Engineer: Which surface of the target does this binder cover?

Analyst: It covers a largely hydrophobic face, formed by helices and strands, on the HU family DNA-binding protein of Buchnera aphidicola. All structures and outcomes here are computed predictions, not measurements.

Engineer: The target sequence is: MVTSELCQKIAQKKNNLSIKFINLIVKKIIKIMVITLESGLPIQIRGFGSFYLKYLYPRILIDPTNLNKRLISETYVTRFRLSKKIKCILNI

The starting minibinder, 92 residues long, is: GFEESYRERRRIYEKMKEILRKYMSPEDFEELERLGELLQSEARKEGEERKRRLEERGLPASGIAEALAGLAIFAALALYAKRFLEIAEALQ

Each variant mutates the binder and is compared with the baseline, the best design so far. What happens to affinity with glutamate 42 to arginine, arginine 50 to lysine, phenylalanine 74 to tyrosine and phenylalanine 84 to alanine?

Analyst: Predicted affinity falls sharply, and no reliable pose emerges. In the baseline, binder Phe74 sits among target Ile45, Phe48, Phe51 and Phe80, while binder Phe84 touches target Ile89 and Leu90. Burying a hydroxyl or removing a ring could each be costly.

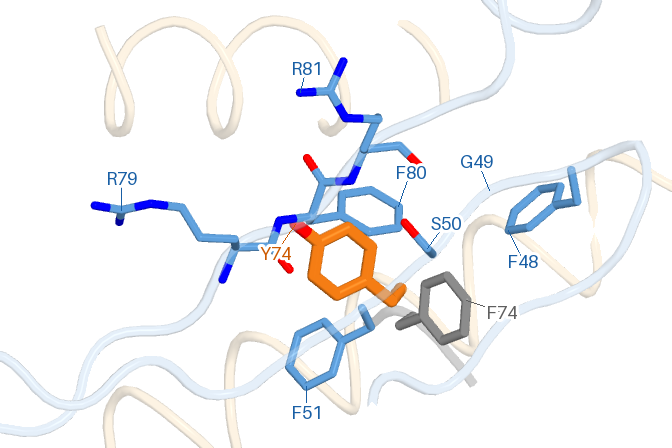
Phenylalanine 74 to tyrosine, overlaid on the baseline pose near target Phe48, Phe51 and Phe80, with the old side chain gray, the new orange and the target blue. The close-ups each come from a single predicted structure, whose polar contacts are dashed; only those that persist from model to model count as bonds in the text.

Engineer: Is my colleague right that lysine 15 to isoleucine, alanine 78 to valine and alanine 81 to isoleucine weaken binding?

Analyst: Yes, predicted binding is far weaker, with no dependable placement. Both alanines lie against target Phe48, where branched side chains may not fit, and isoleucine lacks lysine's amine for hydrogen bonding to the backbone of target Leu90.

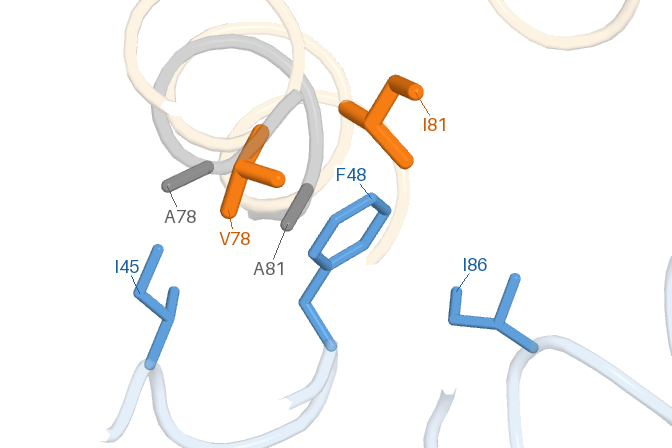
Alanine 78 to valine and alanine 81 to isoleucine, near target Ile45, Phe48 and Ile86.

Engineer: Tell me if methionine 16 to tyrosine, alanine 67 to leucine and leucine 77 to valine compromise binding.

Analyst: Yes, severely, in the prediction. Binder Met16 and Leu77 both meet target Phe48, and binder Ala67 meets target Tyr76. Reshaping these contacts may spoil the fit, but the new pose is too uncertain to tell.

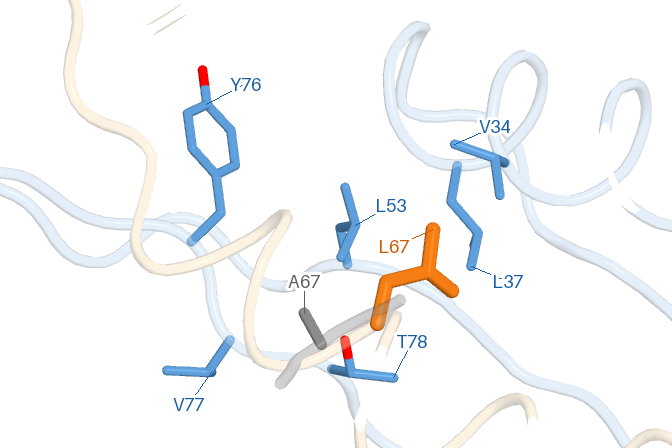
Alanine 67 to leucine, near target Leu37, Leu53 and Tyr76.

Engineer: With glutamate 42 to arginine, leucine 77 to threonine and alanine 88 to phenylalanine, do we lose affinity?

Analyst: Yes, computed affinity drops steeply, leaving no credible pose. Arginine could repel target Lys27, and threonine puts a smaller, polar group where leucine touches target Phe48 and Phe80. Neither effect is isolated.

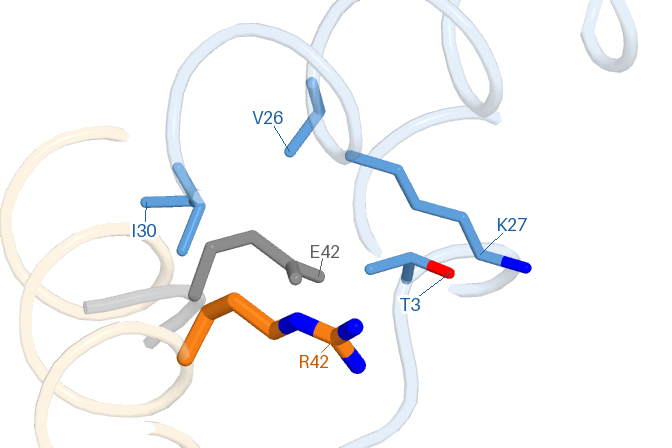
Glutamate 42 to arginine, near target Val26, Lys27 and Ile30.

Engineer: Good or bad for binding: alanine 43 to glycine, proline 60 to lysine, alanine 67 to glutamine and alanine 78 to methionine?

Analyst: Very bad, as modelled, and the placement is unresolved. Glycine removes the methyl touching target Ile30, while glutamine and methionine may crowd target Tyr76 and Phe48, respectively.

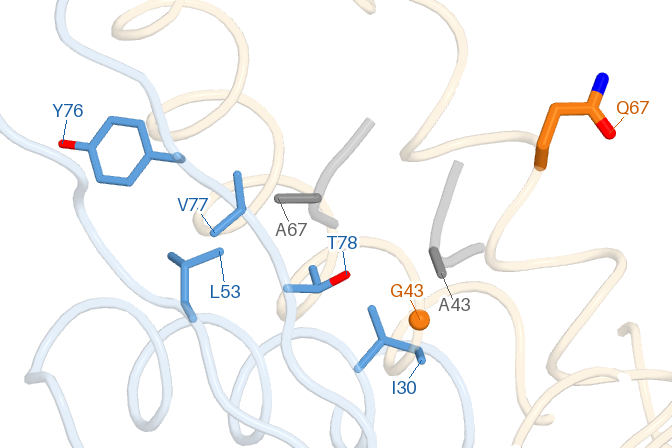
Alanine 67 to glutamine and alanine 43 to glycine, overlaid on the baseline pose near target Tyr76 and Ile30.

Engineer: Evaluate the effect of lysine 82 to alanine.

Analyst: Predicted affinity decreases. Neither side chain touches the target consistently, so local contacts don't explain it, although binder Phe84 loses touch with target Leu90. The starting design remains the baseline.

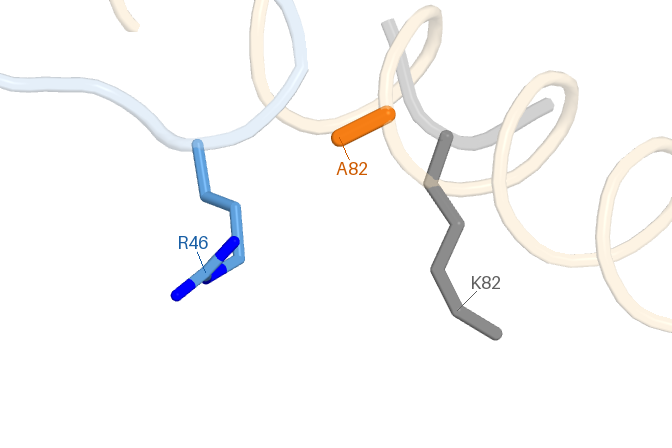
Lysine 82 to alanine, shown with target Arg46.

Engineer: What happens with isoleucine 12 to valine, glycine 63 to leucine, arginine 83 to lysine and alanine 88 to leucine?

Analyst: Predicted affinity rises, and all four enter the baseline. Binder Leu63, in the third helix, lies against target Glu74, Thr75 and Tyr76, a stretch that glycine only grazes, and this added packing plausibly helps. Binder Val12 keeps target Leu82 and trades Ile92 for Phe80. Binder Lys83 makes no lasting contact, and binder Leu88 merely brushes target Ile89.

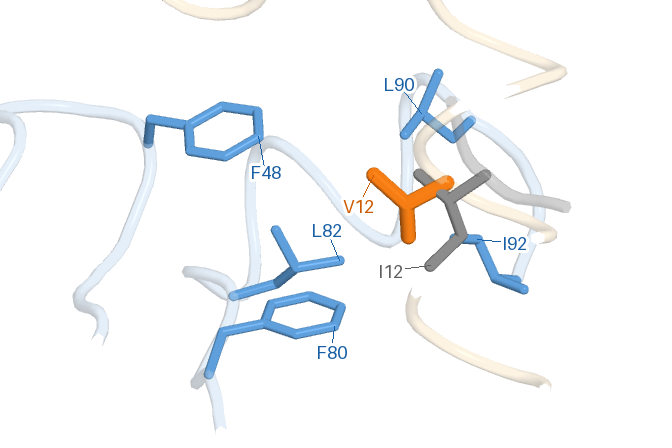
Isoleucine 12 to valine, near target Phe80, Leu82 and Ile92.

Engineer: My colleague expects poorer binding from phenylalanine 2 to glutamate, lysine 15 to tyrosine, arginine 50 to tyrosine and leucine 77 to valine. Do you agree?

Analyst: Yes, modelled binding is much poorer, without a trustworthy pose. The variant gives up the arginine that pairs with target Glu38 and the ring against target Val77. It also alters residues touching target Leu90 and Phe48, so several causes are possible.

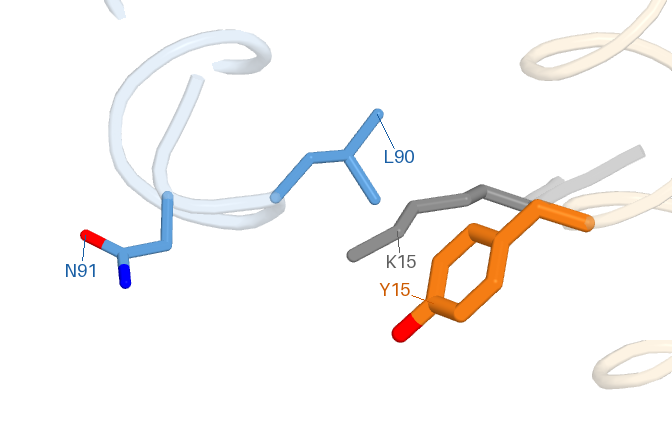
Lysine 15 to tyrosine, near target Leu90 and Asn91.

Engineer: Tell me if leucine 38 to isoleucine compromises binding.

Analyst: Yes, predicted binding suffers greatly. From the binder's second helix, leucine reaches target Asn23 and Val26, whereas isoleucine keeps only Val26. Binder Arg11 also loses target Ile92. Branching nearer the backbone may fit poorly here, though these modest changes hardly explain so large a loss.

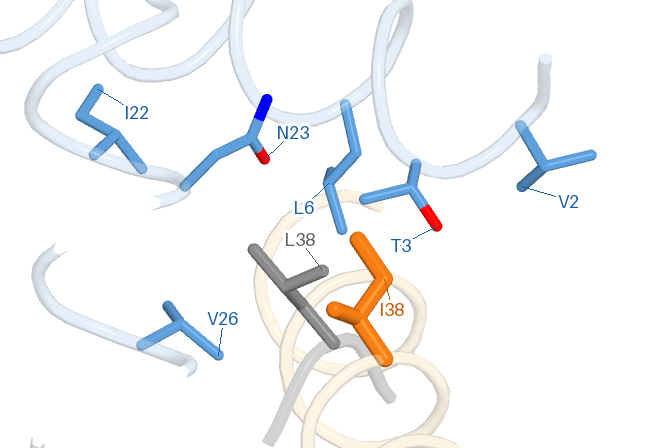
Leucine 38 to isoleucine, near target Ile22, Asn23 and Val26.

Engineer: Do we lose affinity with arginine 9 to lysine, lysine 15 to glutamate, isoleucine 64 to arginine and phenylalanine 84 to tyrosine?

Analyst: Yes, a large loss is predicted, and the complex is ill defined. Binder Ile64 rests on target Tyr76, and binder Phe84 on target Ile86, Ile89 and Leu90. Added charge or polarity may be unwelcome on these greasy patches.

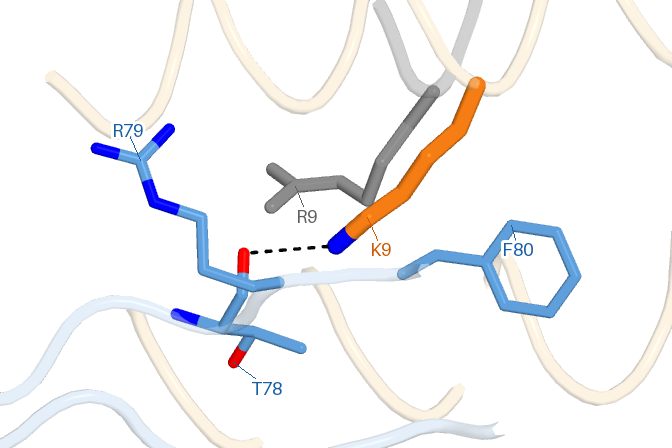
Arginine 9 to lysine, near target Thr78, Arg79 and Phe80.

Engineer: Good or bad: glycine 1 to tryptophan, isoleucine 19 to valine and leucine 68 to lysine?

Analyst: Very bad for predicted binding, with no settled pose. The first two positions only skim the target, whereas binder Leu68 contacts target Leu37 and Glu38. Partly burying a lysine there may be costly despite the nearby acid.

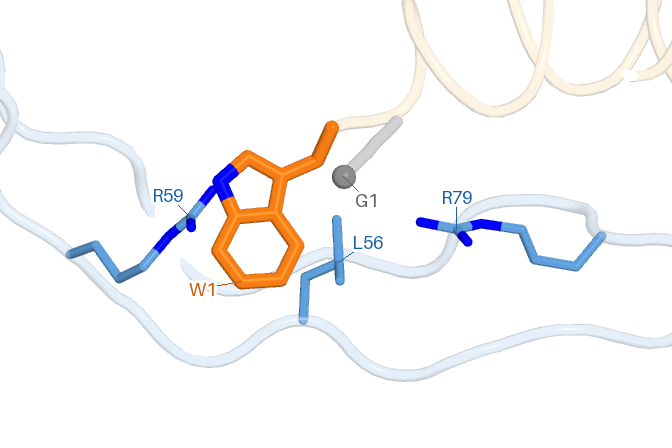
Glycine 1 to tryptophan, shown with target Leu56, Arg59 and Arg79.

Engineer: Evaluate serine 5 to tryptophan, lysine 15 to tyrosine, leucine 63 to tyrosine and leucine 77 to valine.

Analyst: Computed affinity decreases greatly. The replaced lysine hydrogen bonds to target Leu90, and the leucines touch target Tyr76 and Phe48. Disturbing any of these could matter, but there is no convincing pose to show new contacts.

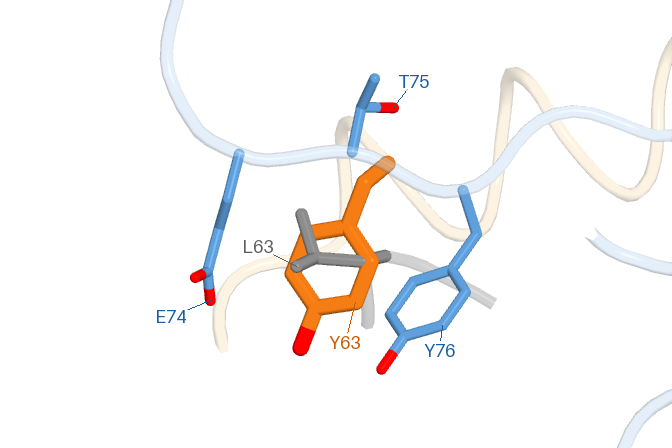
Leucine 63 to tyrosine, near target Glu74, Thr75 and Tyr76.

Engineer: What happens with arginine 9 to proline, methionine 16 to isoleucine and lysine 82 to alanine?

Analyst: Predicted affinity rises, and this variant becomes the baseline. Binder Pro9 keeps contact with target Phe80, as does binder Ile16 with target Phe48 and Leu90. Binder Ala82 now meets target Cys7 and Gln8, and binder Asp28 gains a salt bridge to target Lys13. The same alanine is unfavorable alone in the starting design, so either its effect depends on context or its companions outweigh it.

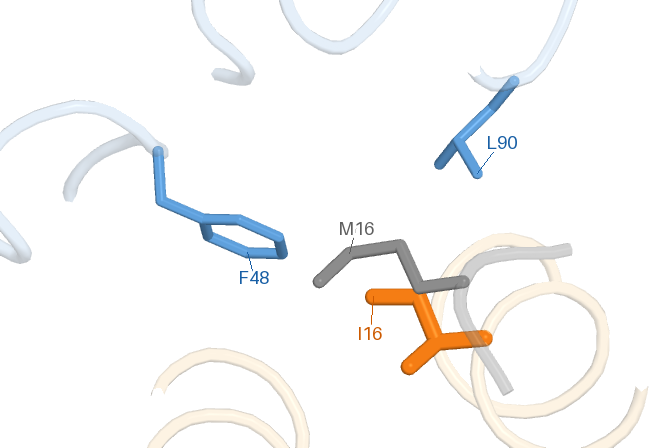
Methionine 16 to isoleucine, near target Phe48 and Leu90.

Engineer: Is it true, as my colleague thinks, that arginine 7 to glutamate, glutamate 42 to glutamine, glutamate 46 to glutamine and leucine 68 to histidine weaken binding?

Analyst: Yes, modelled binding is weaker. Binder Glu7 gains a salt bridge to target Lys87, but binder Gln46 replaces the bridge to target Lys31 with hydrogen bonds to the target's backbone, and binder Asp28 loses target Lys13. Binder His68 also sets a polar ring against target Val34. The costs apparently exceed the gains.

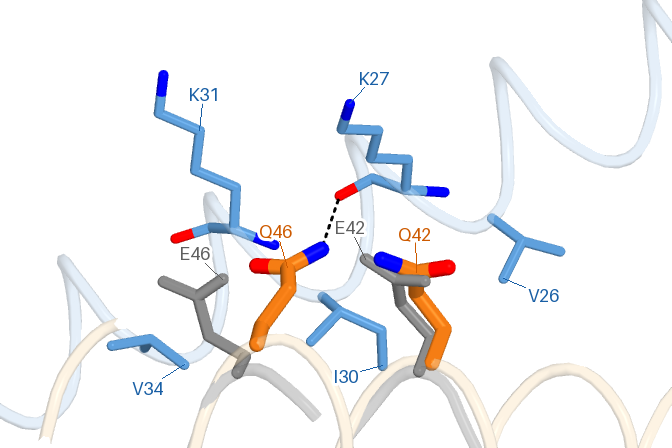
Glutamate 42 to glutamine and glutamate 46 to glutamine, near target Lys27, Ile30 and Lys31.

Engineer: Tell me if phenylalanine 74 to proline compromises binding.

Analyst: It doesn't; predicted binding strengthens, and the proline is carried forward. In this baseline, phenylalanine touches target Phe51 and Thr78, and proline keeps only Phe51. However, binder Pro9 gains target Phe51, binder Val12 moves from target Phe80 to Phe48, and binder Leu68 regains target Leu37. Proline usually strains a helix, but here a compact nonpolar ring may let the surrounding surfaces settle together.

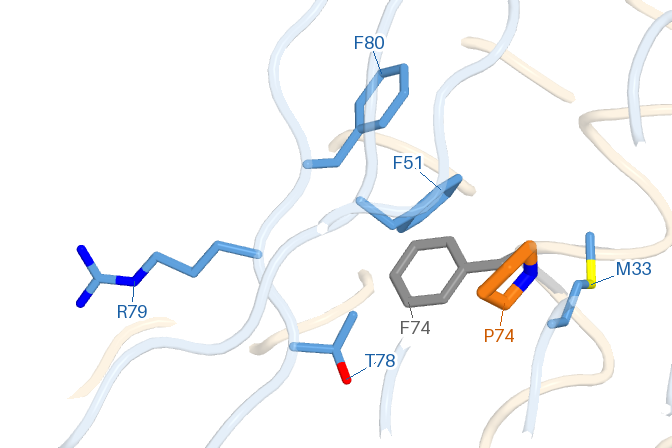
Phenylalanine 74 to proline, near target Phe51, Thr78 and Phe80.

Engineer: If we change leucine 63 to glycine, do we lose affinity?

Analyst: Yes, predicted affinity falls. Leucine lies against target Glu74 and Tyr76 and shares a backbone hydrogen bond with the latter, while glycine scarcely reaches it. This reversal isolates the leucine's value, which probably combines packing with a steadier backbone.

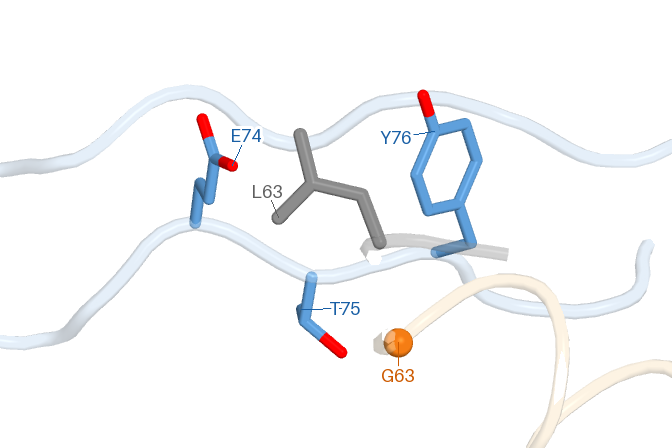
Leucine 63 to glycine, near target Glu74, Thr75 and Tyr76.

Engineer: Good or bad: leucine 63 to valine, leucine 68 to methionine, alanine 82 to valine and leucine 85 to phenylalanine?

Analyst: Very bad, by prediction. Binder Val63 loses the hydrogen bond to target Tyr76, binder Val82 loses target Cys7, and binder Leu79 and Lys83 leave target Ala11. Binder Met68 newly reaches target Leu53, and binder Phe85 adds target Phe48 and Ile86, but extra bulk may push the third helix out of place.

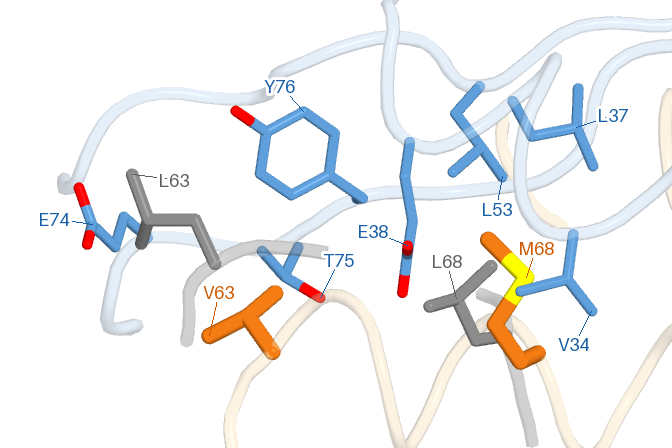
Leucine 63 to valine and leucine 68 to methionine, near target Leu37, Leu53 and Tyr76.

Engineer: Evaluate proline 74 to aspartate.

Analyst: Expected affinity decreases sharply. Aspartate still touches target Phe51 and adds a hydrogen bond to target Thr78, but binder Pro9 loses target Phe51 and Phe80, and binder Val12 loses target Phe48. The bond probably cannot repay placing a charge among aromatic rings.

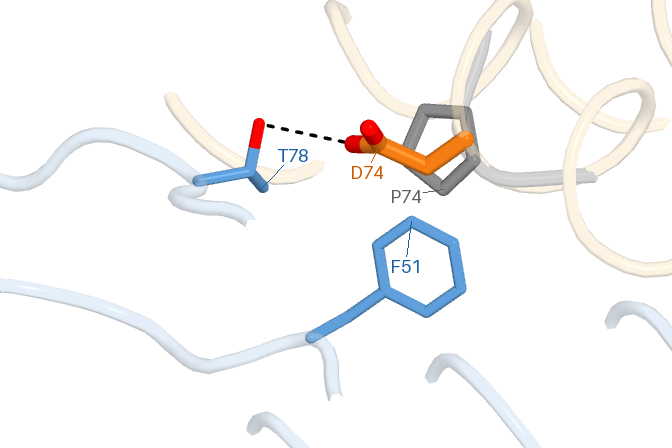
Proline 74 to aspartate, near target Phe51 and Thr78.

Engineer: What happens with glutamate 46 to isoleucine?

Analyst: Predicted affinity holds about steady, so the baseline keeps glutamate. Isoleucine retains target Ile30 and adds target Lys31, but binder Leu39 and Glu42 lose target Ile30, which suggests an even trade.

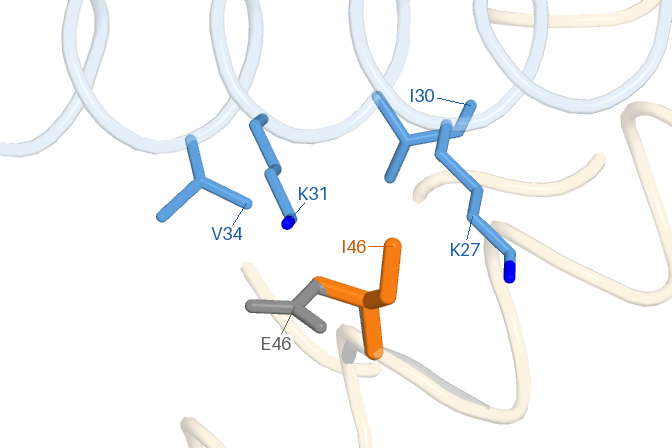
Glutamate 46 to isoleucine, near target Ile30, Lys31 and Val34.

Engineer: Which design is best overall?

Analyst: The baseline that acquires Pro74, which also carries Pro9, Val12, Ile16, Leu63, Ala82, Lys83 and Leu88. It is predicted to bind far better than the start, with a confidently modelled interface.

Its sequence is: GFEESYREPRRVYEKIKEILRKYMSPEDFEELERLGELLQSEARKEGEERKRRLEERGLPASLIAEALAGLAIPAALALYAAKFLEILEALQ

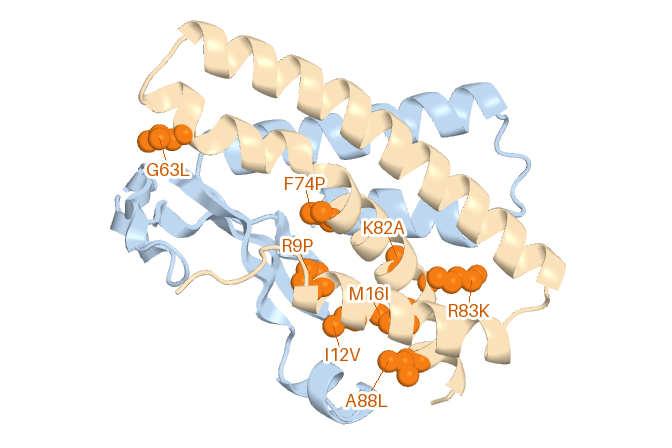
The final complex, with the target pale blue, the binder pale orange and side chains that differ from the start as orange spheres.

Engineer: What does this target want from a binder?

Analyst: The predictions favor closely fitted nonpolar side chains over target Phe48, Phe51 and Phe80, supplied by binder Pro9, Val12, Ile16, Pro74 and Leu77. Binder Leu38, Leu39, Leu68 and Leu71 cover the helical surface from target Val26 to Leu37, and binder Leu63 holds target Tyr76. Polar links join binder Lys15 to the backbone of target Leu90, binder Asp28 to target Lys13, and binder Arg50 to target Glu38.

Single mutations give the clearest predicted preferences in the binder: leucine over isoleucine at 38, leucine over glycine at 63, and compact proline over phenylalanine or, especially, charged aspartate at 74. More tentatively, since these mutations come in groups, the predictions favor keeping binder positions 67, 78 and 81 small, retaining Lys15 and Leu77, and avoiding charge at 64 and 68.